# Reading the interface of a minibinder and a bacterial diphosphokinase

We start with a helical minibinder of 94 residues. Its second helix lies across the target and makes most of the contacts, with the first and third helices touching alongside. The target is 2-amino-4-hydroxy-6-hydroxymethyldihydropteridine diphosphokinase from Actinomycetes.

Target sequence: MKAVISLGSNLENRKLNLEIAITNIEQILNNLVVSPFIQTKPVGGPPQGDFLNAVVIGECDLAAELLLTKLLEIEDQMGRVRQIKWGPRIIDLDLIVYGDQIIDSEFLKLPHPLAQSRSFVLSPWLEIDPDGEIPGVGAIKTLLASIQSSS

Starting design: SARARARRAVRRARKEGERAMRVLQEAGDRERLQRLDQLQDHPYKFTQRVGAALLRLEGTPGYEEARERLYGRLARFARRSYRDFAQILREALQ

Predicted structure:
């Protein structure tokens, strides 16, 4: 099945963090395609580093819950800021869609419930998958256009 | 039960995040929307992390005790998320 995974980092060496995460994801997914890395500056609030975001697309046969577990293991292996238990990680990996699956279980919602409103997910995804869709929601091209035209 | 309490806390936090989103969107409060967007994942991500941990521990000695502790932790994080969303809302409505 085709998996769409979002990556984000706003701590330490963000580009290196994304590159390491991608190398680890290549051990799980076949035929991996990597989007351009995009940077979003924070608007307002306390000073902090900008996010660097990417999307990757690949294939595997794992059950959705097991795939999610492996992604979370990559996050754990790459570490946490300041050894804060359950604190922020240097990398965020999110399973966005996995084939045509629609899942609403105790521990997993697919498609990712927030993805359809996030340009930092939709924009890099569209770059590498012009015909991409969120199951039960719609084409990412249409969703991104709607976000960009809203005020 | 610990599971029931955690599930209630997660639902409550998710609903408050959604309510905050709607209020901030109607107000056009871009700065608070950005702050909310960074936090709104937490009730989903913490739940995923608990699920992954339970999957790894299933069938091992001490599973039931670990399960109780993990749901307790989930409830505490979910209540923290609720408070964060409620605070953003209070600030926006003043």
């Amino acid at each position: 099945m085709k998996a769409v995974i979002s990556l984000g980092s706003n701590l330490e060496n963000r580009k290196l963090n994304l590159e390491i995460a991608i190398t680890n994801i290549e051990q799980i997914l076949n035929n991996l395609v990597v989007s351009p890395f995009i940077q979003t500056k924070p608007v307002g609030g306390p000073p902090q580093g900008d996010f660097l975001n990417a999307v990757v697309i690949g294939e595997c046969d794992l059950a959705a819950e097991l795939l999610l577990t492996k992604l979370l293991e990559i996050e754990d292996q790459m570490g946490r800021v300041r050894q804060i238990k359950w604190g922020p990680r240097i990398i965020d990996l999110d399973l966005i869609v996995y084939g045509d699956q629609i899942i609403d279980s105790e521990f997993l919602k697919l498609p990712h419930p927030l993805a359809q409103s996030r340009s930092f997910v939709l924009s890099p995804w569209l770059e590498i998958d012009p015909d991409g869709e969120i199951p039960g929601v719609g084409a990412i091209k249409t969703l991104l256009a709607s976000i960009q035209s809203s005020s | 039960s610990a599971r029931a309490r955690a599930r209630r806390a997660v639902r409550r936090a998710r609903k408050e995040g959604e309510r905050a989103m709607r209020v901030l969107q109607e107000a056009g409060d871009r700065e608070r929307l950005q702050r909310l967007d960074q936090l709104q994942d937490h009730p989903y991500k913490f739940t995923q992390r608990v699920g992954a941990a339970l999957l790894r521990l299933e069938g091992t000695p001490g599973y039931e005790e670990a399960r109780e502790r993990l749901y307790g932790r989930l409830a505490r994080f979910a209540r923290r998320s609720y408070r964060d969303f409620a605070q953003i809302l209070r600030e926006a409505l003043q």

On the binder's second helix, K45 pairs with target E75 and D94, and R49 with target E75. Just before them the charges reverse: binder D37 and D41 pair with target R118. Binder T47, L54 and Y71 gather around F107, in a target loop.

Nothing here is measured: the structures are computed, and each change in binding reflects how a model rates that variant's interface. Every step makes substitutions in the working design, the best binder so far.

## Step 1: T47→Q

In the T47→Q variant, the predicted interaction with the target is weakened. Threonine rests against target F107; glutamine keeps that contact and adds a hydrogen bond to the backbone of target E106. Meanwhile, binder A52 leaves target T69. Perhaps the longer side chain shifts how the helix sits. We keep threonine.

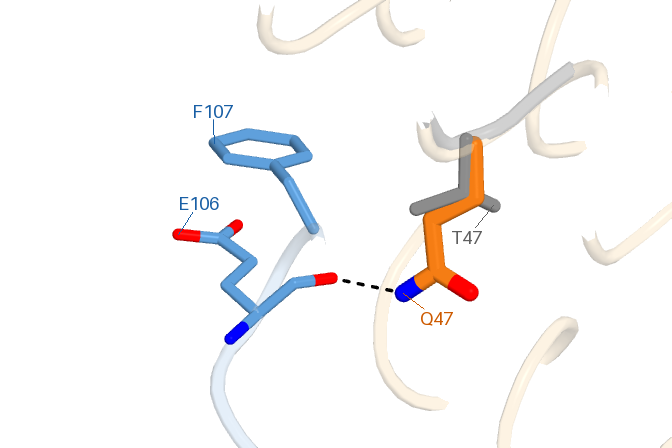
T47→Q beside target E106 and F107, with the old side chain gray, the new one orange and target residues blue. Here and below, any dashes link polar atoms that lie close in one sampled model; a bond that most other predictions lack is treated as absent in the text.

## Step 2: K45→M

Our calculations indicate that K45→M strongly disfavors complex formation. Lysine forms salt bridges with target E75 and D94 and a hydrogen bond to the backbone of target L93. Methionine has similar reach but no charged tip, and the model can no longer place the binder reliably. That suggests the tip matters, and lysine stays.

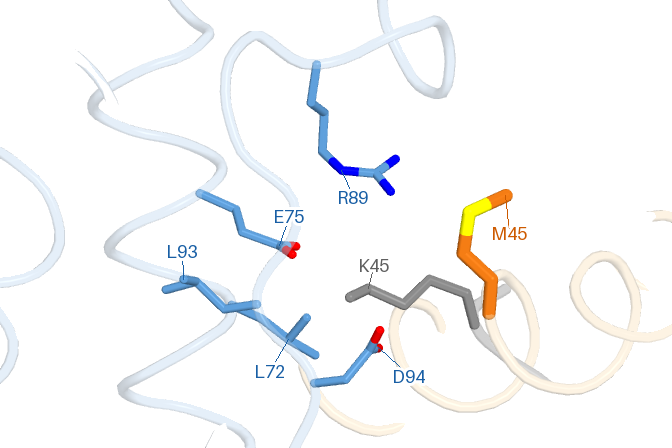
K45→M among target L72, E75, R89, L93 and D94.

## Step 3: Y44→H

The computed verdict on Y44→H is improved binding. Tyrosine lies against target K109 and P113. Histidine keeps the proline contact and meets target H112, with which it forms a hydrogen bond. Elsewhere, binder V50 settles onto target F107. A smaller polar ring may fit this loop better. H44 enters the working design.

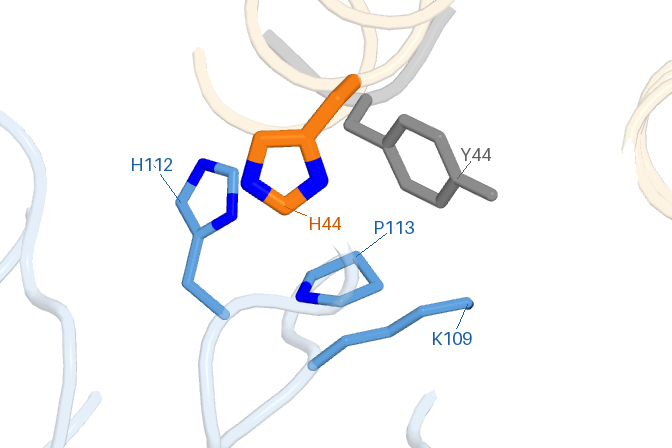
Y44→H beside target K109, H112 and P113.

## Step 4: Q40→V and Q48→W

We try Q40→V with Q48→W, and modelled binding drops sharply. Valine retains glutamine's contact with target L114, while tryptophan retains target L68 and also reaches L108. However, binder H44 loses its hydrogen bond to target H112. The large ring may crowd the interface, or the branched valine may suit the helix poorly; we cannot separate the two. Neither is kept.

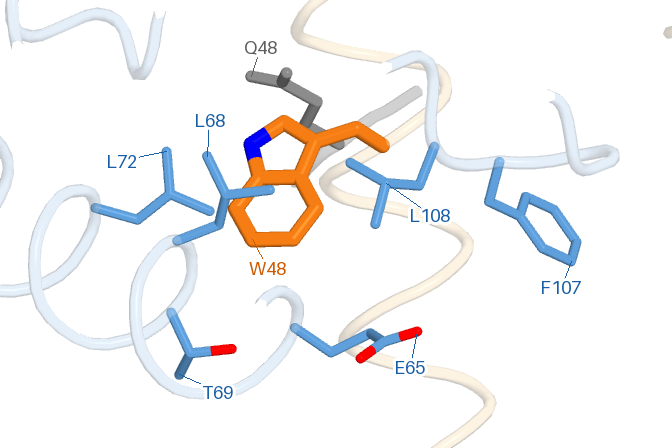
Q48→W among target residues including L68, L72, F107 and L108.

## Step 5: K45→Y

The predicted outcome of K45→Y is a large loss of binding. Tyrosine can donate a hydrogen bond, but it cannot replace lysine's salt bridges to target E75 and D94, and no dependable arrangement of the complex emerges. A polar group alone seems insufficient, so we retain lysine.

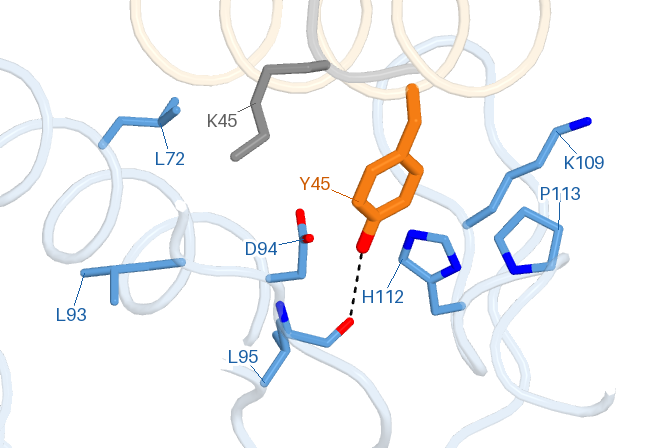
K45→Y with nearby target residues including L72, L93, D94 and H112.

## Step 6: R49→L and G51→P

In the variant with R49→L and G51→P, the computed interaction is greatly weakened. Arginine pairs with target E75 and D76, while glycine only grazes target F107. With both replaced, the binder's position becomes uncertain. Leucine removes a charge and proline tends to disrupt a helix, so either could contribute. We discard both.

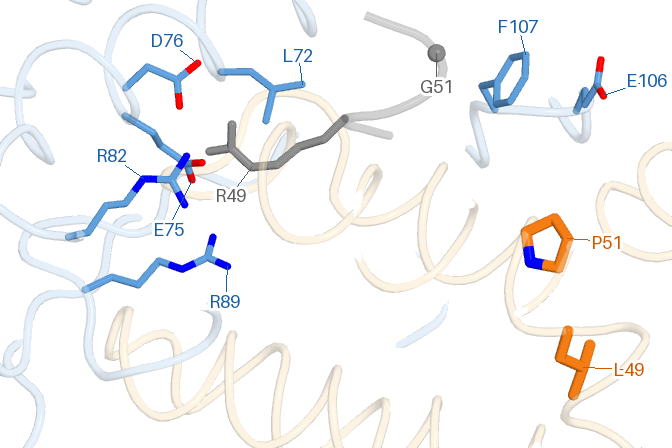
R49→L and G51→P laid onto the earlier design's pose, near target L72, E75, D76 and F107.

## Step 7: K45→I

Our calculations indicate that K45→I strongly disfavors binding. A branched hydrocarbon replaces the amine that engages target E75, D94 and the L93 backbone, and again the model finds no convincing placement. Flexible, aromatic and branched replacements have all fared badly, which points to the missing positive charge. K45 remains.

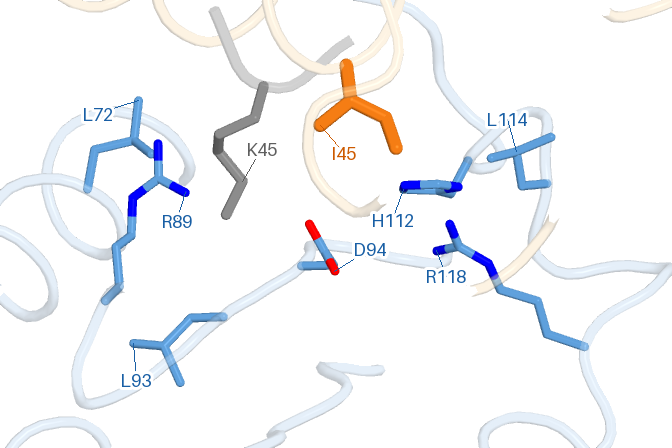
K45→I with surrounding target residues including L72, R89, L93 and D94.

## Step 8: Q40→M and T47→S

The verdict on Q40→M with T47→S is improved predicted binding. Methionine lies on target L114, as glutamine does, but offers that leucine a less polar partner. Serine preserves threonine's contact with target F107 and adds a hydrogen bond to its backbone.

The binder's first helix also engages further: V10 meets target E106, R14 bonds to the backbone of target S105, and E18 pairs with target K109. Notice that binder H44 loses its hydrogen bond, so that bond appears dispensable. We cannot credit either substitution alone, and both join the working design.

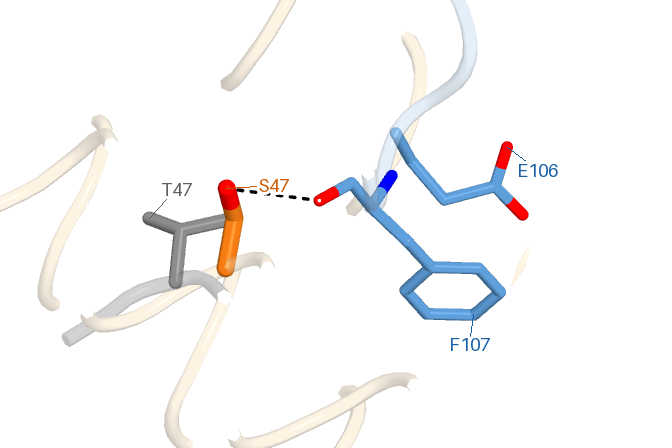
T47→S beside target E106 and F107.

## Step 9: H42→A

We try H42→A, and binding holds steady in the model. Neither histidine nor alanine makes a lasting contact with the target, which probably explains why removing the ring matters so little. The working design keeps H42.

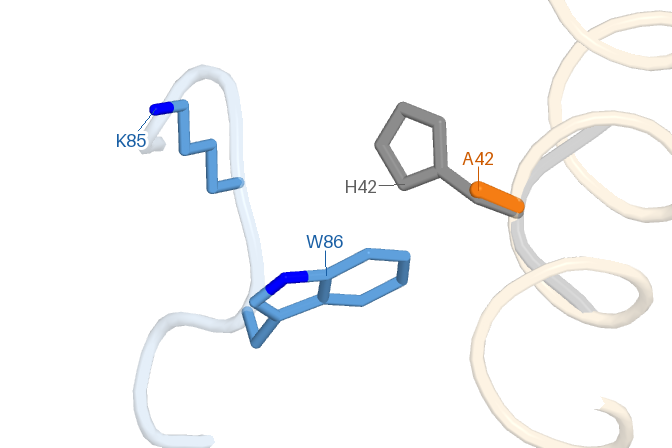
H42→A with target K85 and W86.

## Step 10: M21→F and Q38→D

The expected outcome of M21→F with Q38→D is no real change in binding. Methionine only brushes target P113 and L114, whereas phenylalanine rests on target S117. Glutamine touches target G44 and bonds to the backbone of G45; the shorter aspartate merely skims target V43. A gain may offset a loss, or both positions may matter little. Neither substitution goes forward.

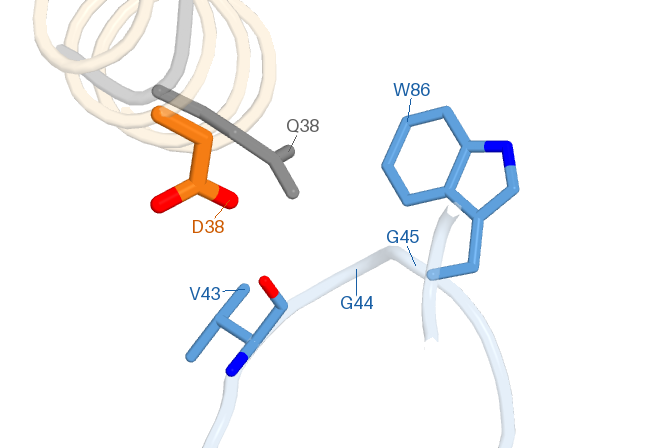
Q38→D near target V43, G44, G45 and W86.

## Step 11: R14→W and F77→V

With R14→W and F77→V, the predicted interaction is preserved. Arginine's salt bridge to target D104 and hydrogen bond to target S105 give way to a ring lying against target K109 and P113. That packing may compensate for the polar contacts. Binder position 77 has no persistent contact before or after. The working design is unchanged.

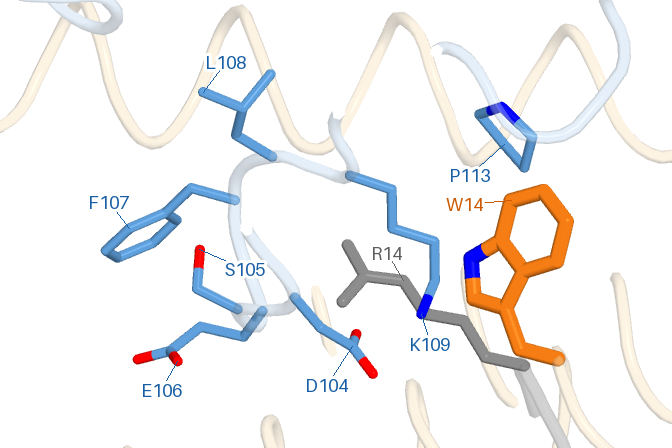
R14→W beside the target stretch from D104 to K109, and P113.

## Step 12: M21→Q and D37→T

Our calculations indicate that M21→Q with D37→T strongly disfavors the complex. Binder position 21 is at the fringe with either side chain. Aspartate at 37, however, forms a salt bridge with target R118, which threonine scarcely reaches. Binder V10, R14 and E18 also lose contacts. The missing charge pair is a plausible cause, though this step does not isolate it. We keep neither.

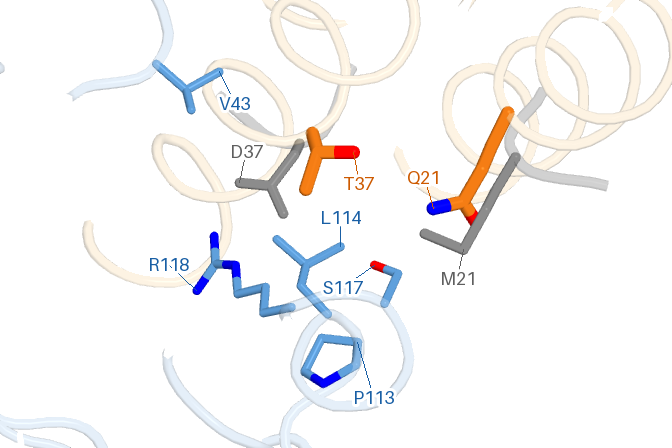
D37→T and M21→Q with target V43, P113, L114, S117 and R118.

## Step 13: R7→F and D41→Y

The model's verdict on R7→F with D41→Y is greatly reduced binding. Phenylalanine still touches target E106 but gives up arginine's salt bridge. Binder D41 pairs with target R118 while sitting close to the like charges of target D92 and D94. Tyrosine removes that repulsion, contacts both acids and hydrogen-bonds to target D94, but sacrifices the pairing. The lost salt bridges, or the added bulk, may outweigh the new contacts. Both substitutions are set aside.

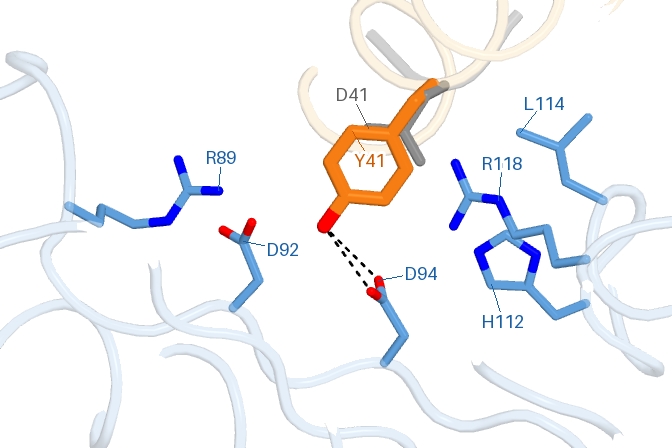
D41→Y among target residues including D92, D94, L114 and R118.

## Step 14: R3→H

We try R3→H, and computed binding stays about level. A salt bridge with target E106 becomes a hydrogen bond, and binder R7 loses its salt bridge to the same glutamate. Charge pairing here seems negotiable, which makes binder position 41 the likelier culprit in the previous step. We keep R3.

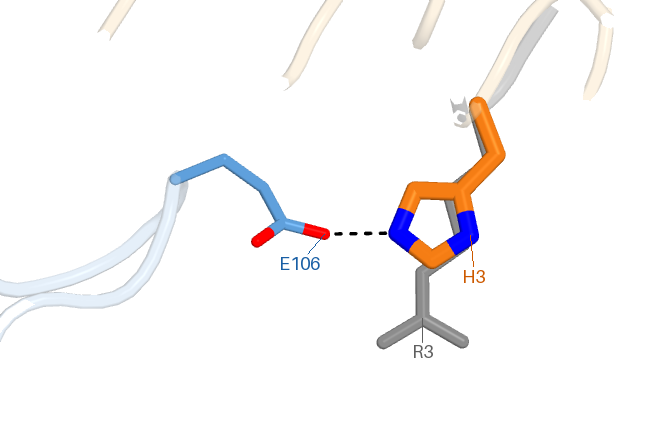
R3→H beside target E106.

## Step 15: R14→Y and R49→L

The predicted outcome of R14→Y with R49→L is a loss of binding. Tyrosine trades arginine's polar contacts for packing against target K109 and P113, much as the tolerated tryptophan does. Leucine keeps target L72 but forfeits the salt bridges to target E75 and D76, so position 49 is the stronger suspect. Binder S47 also moves its hydrogen bond from the backbone of target F107 to that of E106. Neither substitution is adopted.

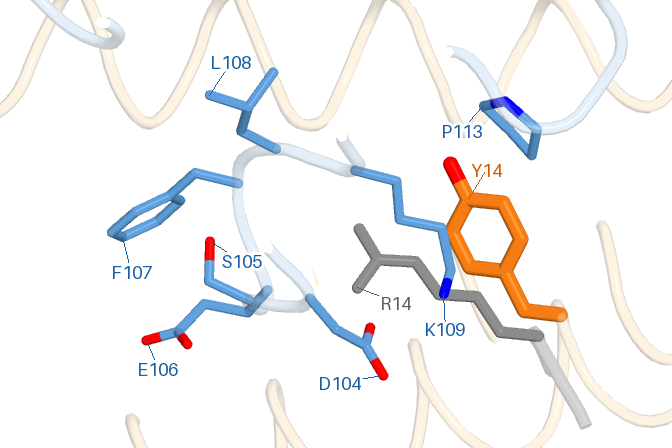
R14→Y near target residues including D104, S105, K109 and P113.

## The design with Q40→M, Y44→H and T47→S

The best design overall is the one from step 8. Its predicted binding is far better than that of the starting design, and the model is confident in its interface.

Final design: SARARARRAVRRARKEGERAMRVLQEAGDRERLQRLDQLMDHPHKFSQRVGAALLRLEGTPGYEEARERLYGRLARFARRSYRDFAQILREALQ

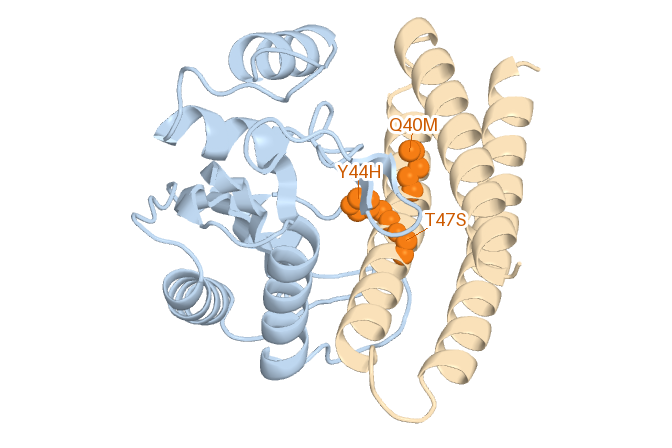
The whole final complex, with the target pale blue, the binder pale orange and side chains that differ from the start as orange spheres.

So what does this target want? The predictions favor a helix that matches its charges. The clearest case is lysine at binder position 45, which in the final design meets target E75, D92 and D94 and the backbone of L93. With less certainty, because the evidence comes from paired substitutions, they favor arginine at 49 facing target E75 and D76, and aspartates at 37 and 41 facing target R118.

Around those charges, they favor histidine at 44 against target H112 and P113, and the combination of methionine at 40 on target L114 with a small serine at 47 bonding to the backbone of target F107. Binder positions 3, 14, 21, 38, 42 and 77 each tolerate at least one alternative.

The predictions argue against uncharged residues at 45 and glutamine at 47, and suggest caution with proline or added aromatic bulk in the middle of the second helix. An extra contact does not by itself mean better predicted binding, particularly when it costs one of that helix's salt bridges.